The target is a CoA-binding domain-containing protein from Bacteroidota: MITVVLGASTNPRRYSYKAVEVLLEAKHEVIPVSIKKGSVFDLPIQSEYPKDVKIDTIAMYLGAENQKAHYDSILANPPRRIIFNPGTYNPEFQQLLKEKGVDVVNDCVLIMNSRGIY

The starting design is an 80-residue minibinder: MLERNILMMKFFAEYDEEAYKKMFEIENKVGEFVPLDTEDDEEFEAALELIFELMKEYLKETGKEDLFEEFLKEEKEKFQ

Predicted complex (target, then binder):
């Protein structure tokens, strides 16, 4: 099951870094995506949301303004589920995703994982 | 600062689902003023502190301060 962490970070003091860590520990496949260069846990950070791979889940860590650059690519290859973590609320984009049949979740990936409901 | 806020979210998720939802709302509202995806580490840490202080007031109002402190002690012991 493939998860895109959108807004991935190389800084261990950020939520998205912790998210990649716990999802890999739980044996999920992770694709980190952000404008940052480098790797997280030996996974190369990609600059764009994947268009040729079916994505099960997007873990959203970008604020609403920074989500705008990804609308077209996400809507062209929609996931089964997208999780809007704290600080990422975007009712405009969430409505578009719901119209595409995407399961829109407002919750924290770290808490969902710790509760066994990811 | 990050770990403390994660533990507070875990506490609310276990003991007070309504408070968990409220913390989530506060995190989103703070994110409108100080985006949580900011590149500025000092801004990020300040946003985390603000969220924590607001939810501490909620703990006081609901009488759950002692329960939260006990939860923190139990979580620290699990790492030992």
């Amino acid at each position: 099951m493939i998860t895109v962490v959108l807004g991935a970070s190389t800084n261990p003091r950020r939520y998205s870094y912790k998210a990649v860590e716990v999802l890999l520990e739980a044996k999920h496949e992770v694709i980190p995506v952000s404008i940052k260069k480098g790797s997280v846990f030996d996974l190369p950070i990609q600059s764009e949301y994947p268009k040729d791979v079916k994505i099960d889940t997007i873990a959203m860590y970008l604020g609403a303004e920074n989500q705008k650059a990804h609308y077209d690519s996400i809507l062209a290859n929609p996931p089964r589920r997208i999780i809007f973590n704290p600080g990422t609320y975007n009712p405009e984009f969430q409505q578009l995703l719901k119209e595409k049949g995407v399961d829109v979740v407002n919750d924290c990936v770290l808490i969902m994982n710790s509760r066994g409901i990811y | 600062m990050l770990e403390r806020n994660i533990l507070m979210m875990k506490f609310f998720a276990e003991y007070d689902e309504e408070a968990y939802k409220k913390m989530f709302e506060i995190e989103n509202k703070v994110g409108e003023f100080v985006p949580l995806d900011t590149e500025d580490d000092e801004e990020f840490e300040a946003a985390l502190e603000l969220i924590f202080e607001l939810m501490k007031e909620y703990l006081k109002e609901t009488g759950k301060e002692d329960l939260f402190e006990e939860f923190l002690k139990e979580e620290k012991e699990k790492f030992q």

The site is built largely from loops. On the target, Asn11, Arg13 and Arg14 lead into a helix bearing Tyr15 and Lys18. Other loops present Lys36, Tyr61 to Gly63, and Asn85 to Tyr89, while Asp107 and Cys108 precede a helix bearing Ile111 and Arg115. The binder meets this surface with three helices and a loop. All structures and binding effects described here are computed, not measured. Each variant is made from, and compared with, the best design so far, called the template.

Tyr20Thr changes a binder residue in helix 2 that hydrogen-bonds to target Asp107 and rests against Ile111. Benchmarked against the template, the variant ranks lower for predicted binding. Threonine makes no lasting contact with the target, probably because it is too short, and the salt bridge from binder Glu17 to target Arg115 is among the other losses.

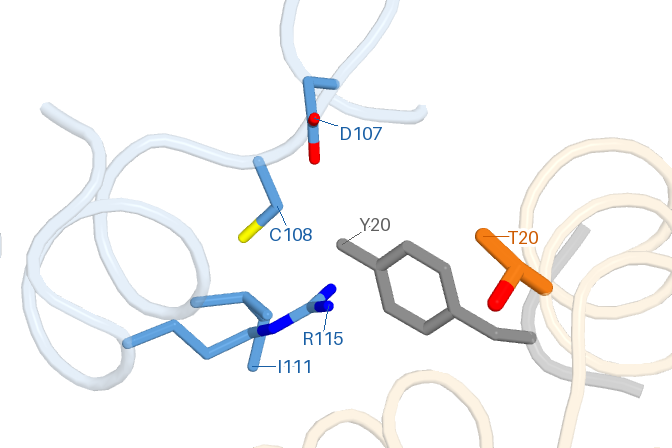
Tyr20Thr, with the old side chain in gray, the new one in orange, and target Asp107, Cys108, Ile111 and Arg115 in blue. Only one of the repeated predictions is pictured each time, with dashes for its possible hydrogen bonds; the text counts only contacts that most of the models share.

Thr38Asn lies in the binder's loop, where the threonine backbone hydrogen-bonds to target Arg14. By the model's reckoning, this variant is a stronger binder than the template. Asparagine keeps the backbone bond and adds a side-chain bond to the same arginine. Its amide oxygen is a good acceptor for a guanidinium group, which plausibly explains the gain. The variant becomes the template.

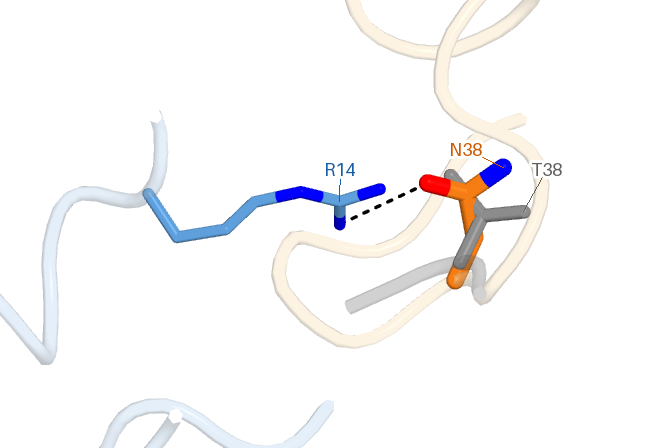
Thr38Asn beside target Arg14.

Gly31Trp replaces a helix 2 glycine that only grazes target Gly87. Following the mutation, predicted binding is reduced. The indole packs against Gly87, but binder Asn28 loses its hydrogen bond to the backbone of target Thr88 and its packing with Tyr89. The added bulk may disturb the fit along this target loop.

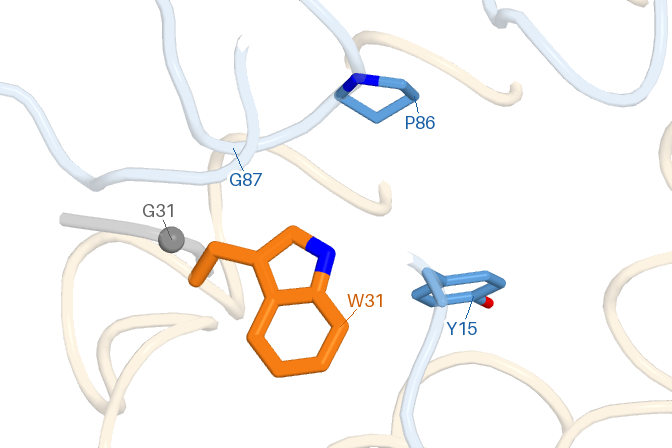
Gly31Trp with target Tyr15, Pro86 and Gly87.

Glu27Met, also in helix 2, alters a residue that lies against target Pro86. Once it is made, the modelled interaction with the target is strengthened. Methionine retains Pro86 and also reaches target Tyr15. A flexible nonpolar chain probably suits these rings better than a carboxylate, which is costly to remove from water. The template is now Thr38Asn + Glu27Met.

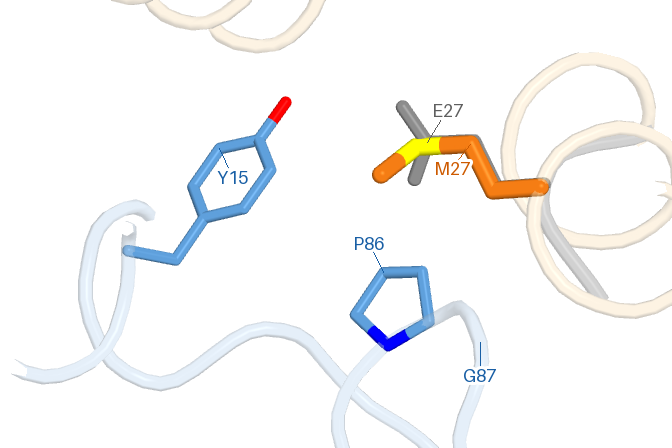
Glu27Met with target Tyr15, Pro86 and Gly87.

Asn38Ser changes the loop residue that holds target Arg14 through both backbone and side chain. The variant is predicted to be strongly affinity-lowering. Only the backbone bond survives, and binder Leu36 loses its contacts with target Arg14 and Tyr15. Serine is polar, but apparently too short to stand in for the amide.

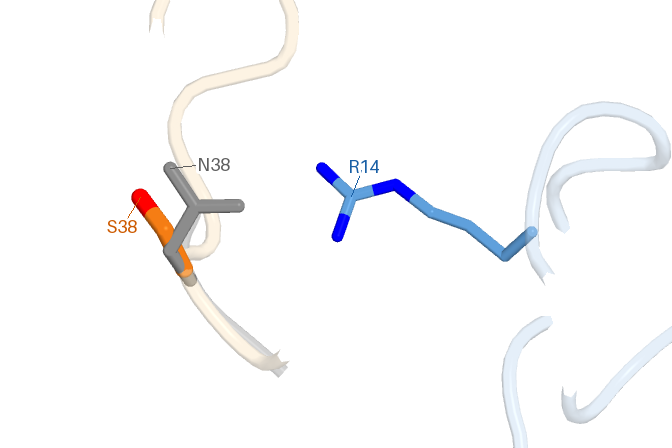
Asn38Ser beside target Arg14.

Gly31Ala adds just a methyl group where helix 2 brushes target Gly87. Benchmarked against the template, the variant ranks lower for predicted binding. Alanine touches Gly87 and salt bridges form elsewhere, yet binder Met9 and Leu36 part from target Tyr15. Since both small and large replacements fare worse, this position seems to favor having no side chain.

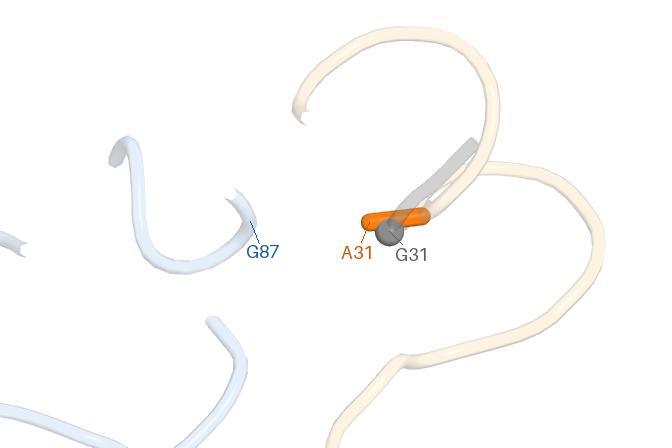
Gly31Ala beside target Gly87.

Asn38Thr returns the original residue to the loop, in place of the amide bonded to target Arg14. By the model's reckoning, the variant is a weaker binder than the template. The side-chain bond disappears, as do binder Leu36's contacts with Arg14 and Tyr15. The reversal suggests that asparagine remains useful with Met27 present, although the contacts do not clearly explain why threonine costs less than serine.

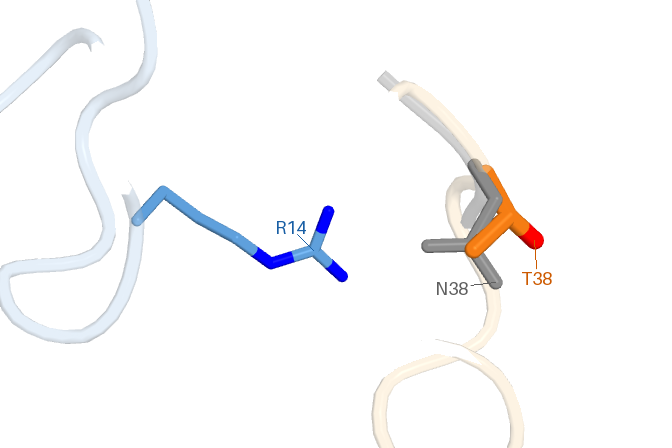
Asn38Thr beside target Arg14.

Phe44Ser exchanges a helix 3 ring that lies against target Arg14 and Tyr15 for a small polar group. Following the mutation, computed binding is greatly reduced. Serine has no stable partner on the target, and binder Met9 shifts from target Tyr15, Cys108 and Ile111 to Pro86. Removing the ring probably leaves a gap that unsettles the surrounding packing.

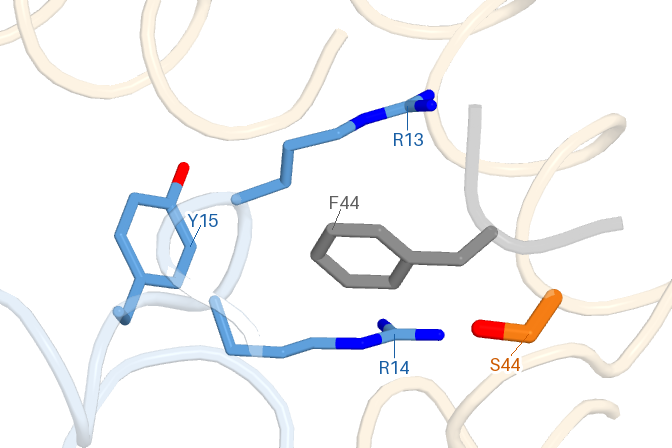
Phe44Ser with target Arg13, Arg14 and Tyr15.

Leu2Tyr sits at the start of helix 1, where leucine contacts target Arg13, Arg14 and Tyr15. Once it is made, the predicted interaction is undermined. Tyrosine keeps those partners, reaches target Lys18 and hydrogen-bonds to the Pro12 backbone, but binder Met9 loses Tyr15. That lost packing may outweigh the additions, so a better-connected residue need not mean a better interface.

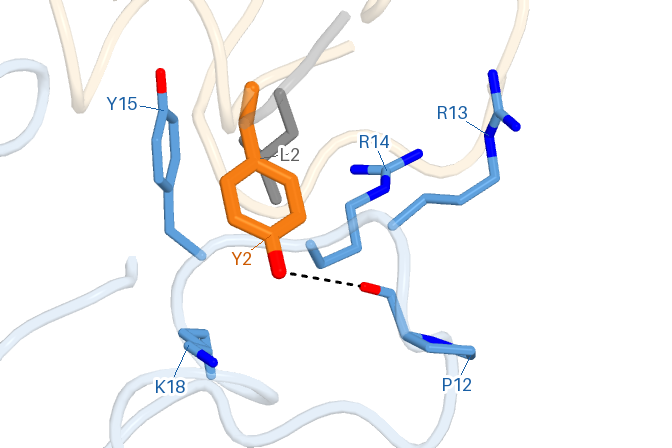
Leu2Tyr with target Pro12, Arg13, Arg14, Tyr15 and Lys18.

Asn5Phe places an aromatic ring in helix 1, where asparagine makes only glancing contact with target Tyr15. The variant is predicted to be sharply affinity-lowering. Phenylalanine packs against Tyr15, while binder Ile6 and Met9 both lose their hold on it. The new ring appears to displace existing packing instead of filling empty space.

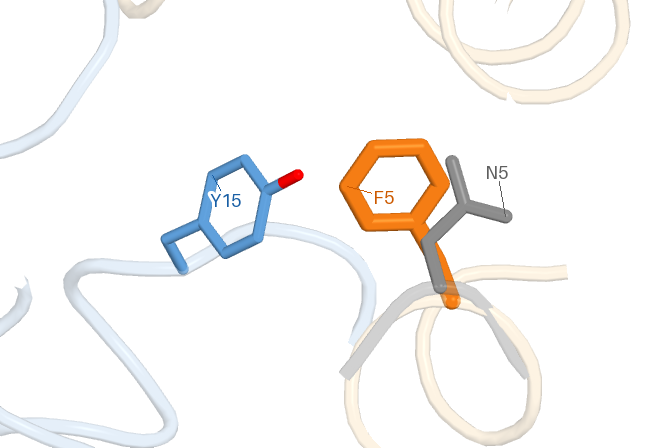
Asn5Phe beside target Tyr15.

Leu2His substitutes a polar ring for the leucine lying along target Arg13, Arg14 and Tyr15. Benchmarked against the template, the variant ranks lower for computed binding. Histidine hydrogen-bonds to the Arg13 backbone but gives up packing with Arg14, and binder Met9 again leaves Tyr15. Both rings tried here may seat helix 1 less well than leucine does.

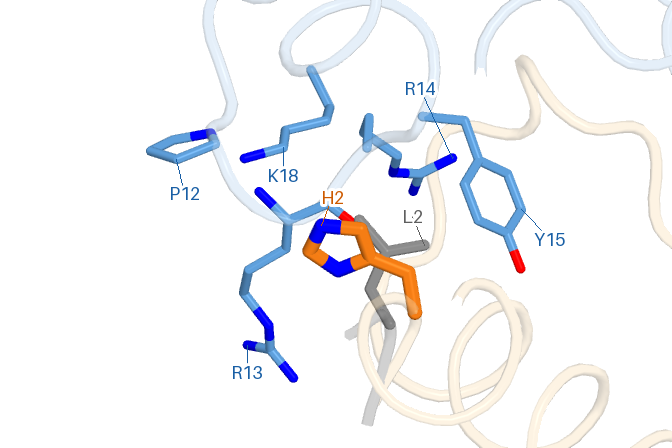
Leu2His with target Pro12, Arg13, Arg14, Tyr15 and Lys18.

Leu48Tyr enlarges a helix 3 residue in contact with target Tyr15. By the model's reckoning, the variant binds more weakly than the template. The contact persists and binder Asn5 gains a hydrogen bond to Tyr15, but Met9 loses that ring and Asn38 loses its side-chain bond to target Arg14. Crowding is a likely cause.

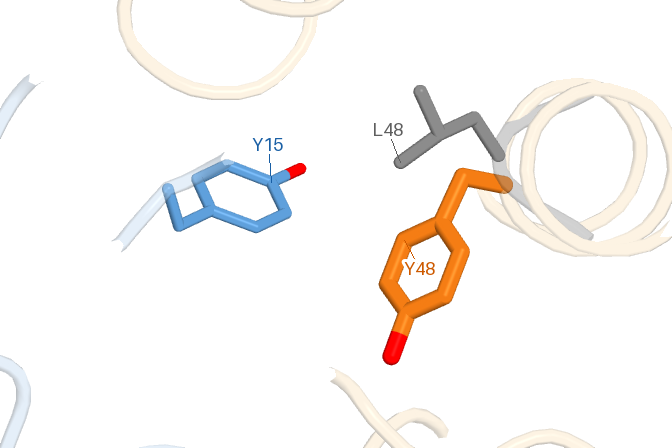
Leu48Tyr beside target Tyr15.

Phe44Tyr adds a hydroxyl to the binder ring that rests on target Arg14 and Tyr15. Following the mutation, modelled binding is reduced. Tyrosine hydrogen-bonds to the target backbone at Arg13 and Tyr15 but no longer packs against Tyr15, and the binder's Asn38 side chain releases Arg14. The new polar bonds apparently do not repay these losses.

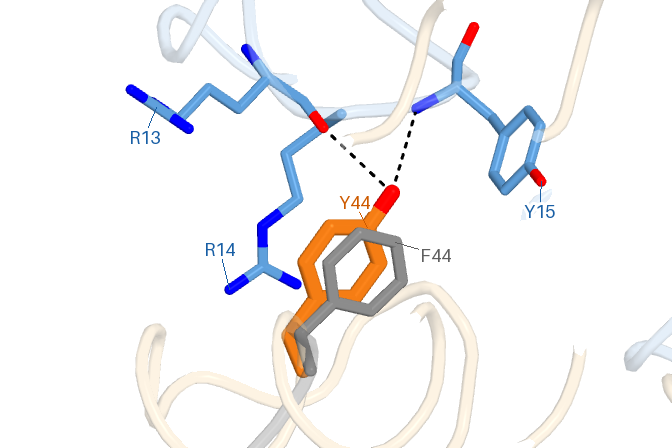
Phe44Tyr with target Arg13, Arg14 and Tyr15.

Phe44Leu puts a smaller, aliphatic side chain in place of the same ring beside target Arg14 and Tyr15. Once it is made, the predicted interaction is severely undermined. Leucine touches only Arg14, and binder Asn38 again loses its side-chain bond. Hydrophobicity alone seems insufficient without the reach and flat face of phenylalanine.

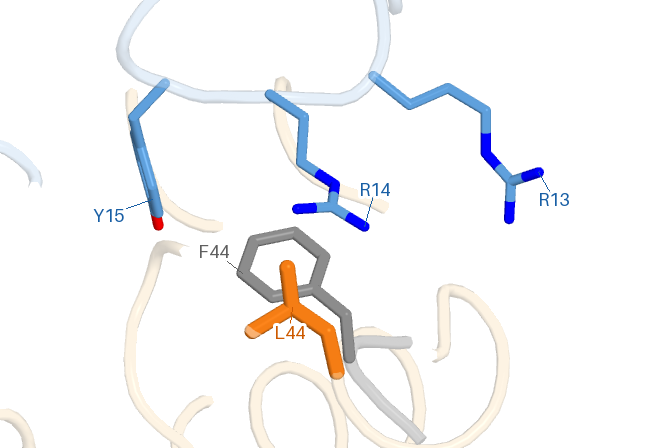
Phe44Leu with target Arg13, Arg14 and Tyr15.

Glu39Asp shortens an acidic residue in the binder's loop that skims target Arg14, Ile35 and Lys36. The variant is predicted to be roughly affinity-preserving. Aspartate forms a salt bridge with Lys36, but such a pair may gain little where water competes for both charges. The template keeps Glu39.

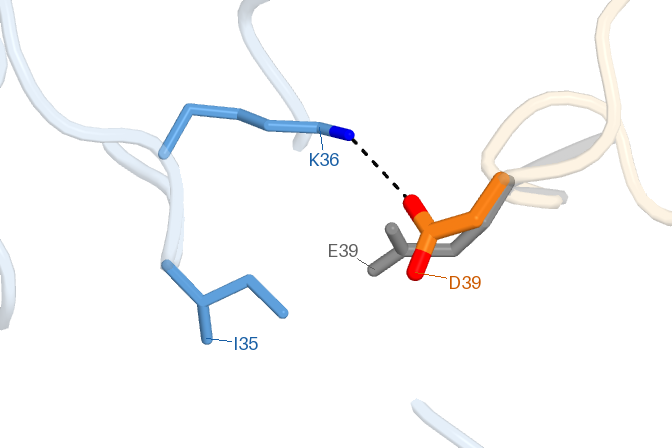
Glu39Asp with target Ile35 and Lys36.

Phe44Val replaces the helix 3 ring spanning target Arg14 and Tyr15 with a short, branched side chain. Benchmarked against the template, the variant ranks lower for predicted binding. Valine retains only Arg14, binder Asn38 loses its side-chain bond, and binder Leu36 leaves target Tyr61. Lost packing with Tyr15 is common to every replacement here and is the likely cost. The contacts do not explain why valine is less damaging than leucine.

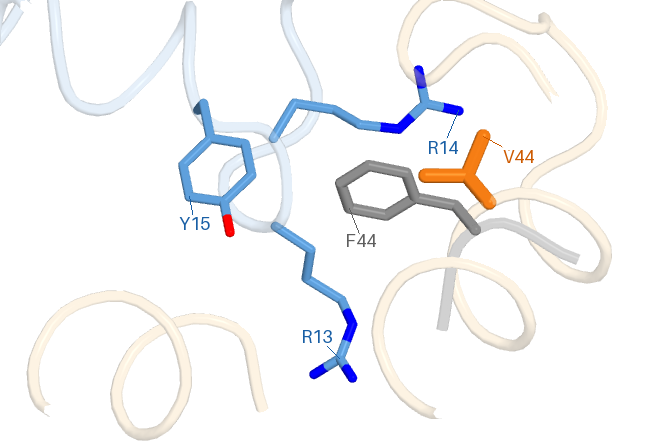
Phe44Val with target Arg13, Arg14 and Tyr15.

Tyr20Gln offers a flexible amide in place of the helix 2 phenol that bonds to target Asp107 and leans on Ile111. By the model's reckoning, the variant is a weaker binder than the template. Glutamine scarcely reaches Asp107, and binder Asn38 loses its side-chain bond to target Arg14. Together with the threonine result, this suggests that tyrosine serves by combining a packing surface with a well-placed hydroxyl.

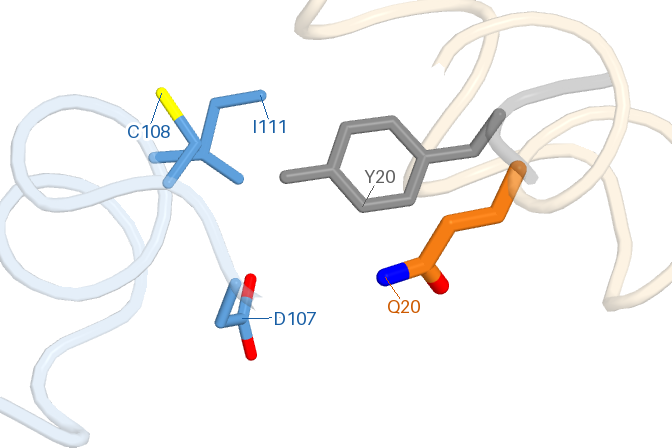
Tyr20Gln with target Asp107, Cys108 and Ile111.

The best design overall is Thr38Asn + Glu27Met, which ranks far above the starting design for predicted binding and has a confidently modelled interface.

Its sequence is: MLERNILMMKFFAEYDEEAYKKMFEIMNKVGEFVPLDNEDDEEFEAALELIFELMKEYLKETGKEDLFEEFLKEEKEKFQ

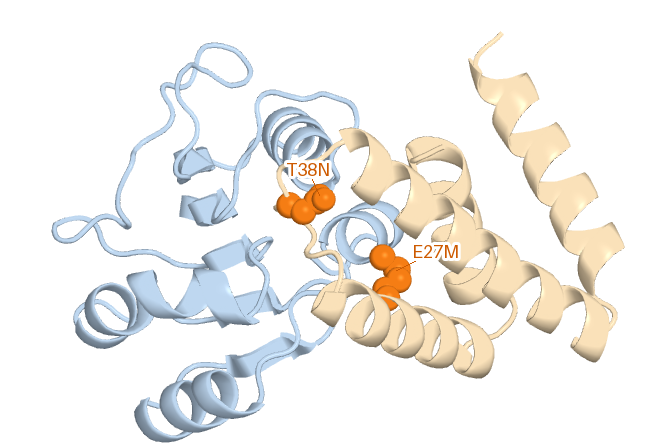
The final complex, with the target in pale blue, the binder in pale orange, and the side chains introduced by Thr38Asn + Glu27Met as orange spheres.

For this target, the predictions favor a binder organized around target Arg14 and Tyr15. At binder position 38 they favor asparagine, whose amide can hydrogen-bond to Arg14. At 44 they favor phenylalanine, whose ring covers both target residues, and at 27 a flexible nonpolar chain, methionine, spanning target Tyr15 and Pro86. Binder position 20 does best with tyrosine, which reaches target Asp107 and Ile111. Leucine is preferred at binder positions 2 and 48, and glycine at 31. The binder's Glu3, Asp41 and Glu45 pair with basic target residues, and its Asn28 and Asp37 bond to the backbone of target loops, though no variant tests these residues directly.

The predictions disfavor shrinking the aromatic residues at binder positions 20 and 44, adding a hydroxyl at 44, placing a side chain at 31, and introducing rings at 2, 5 or 48, around the already well-covered target Tyr15. They reward new contacts that leave the existing hold on target Arg14 and Tyr15 intact.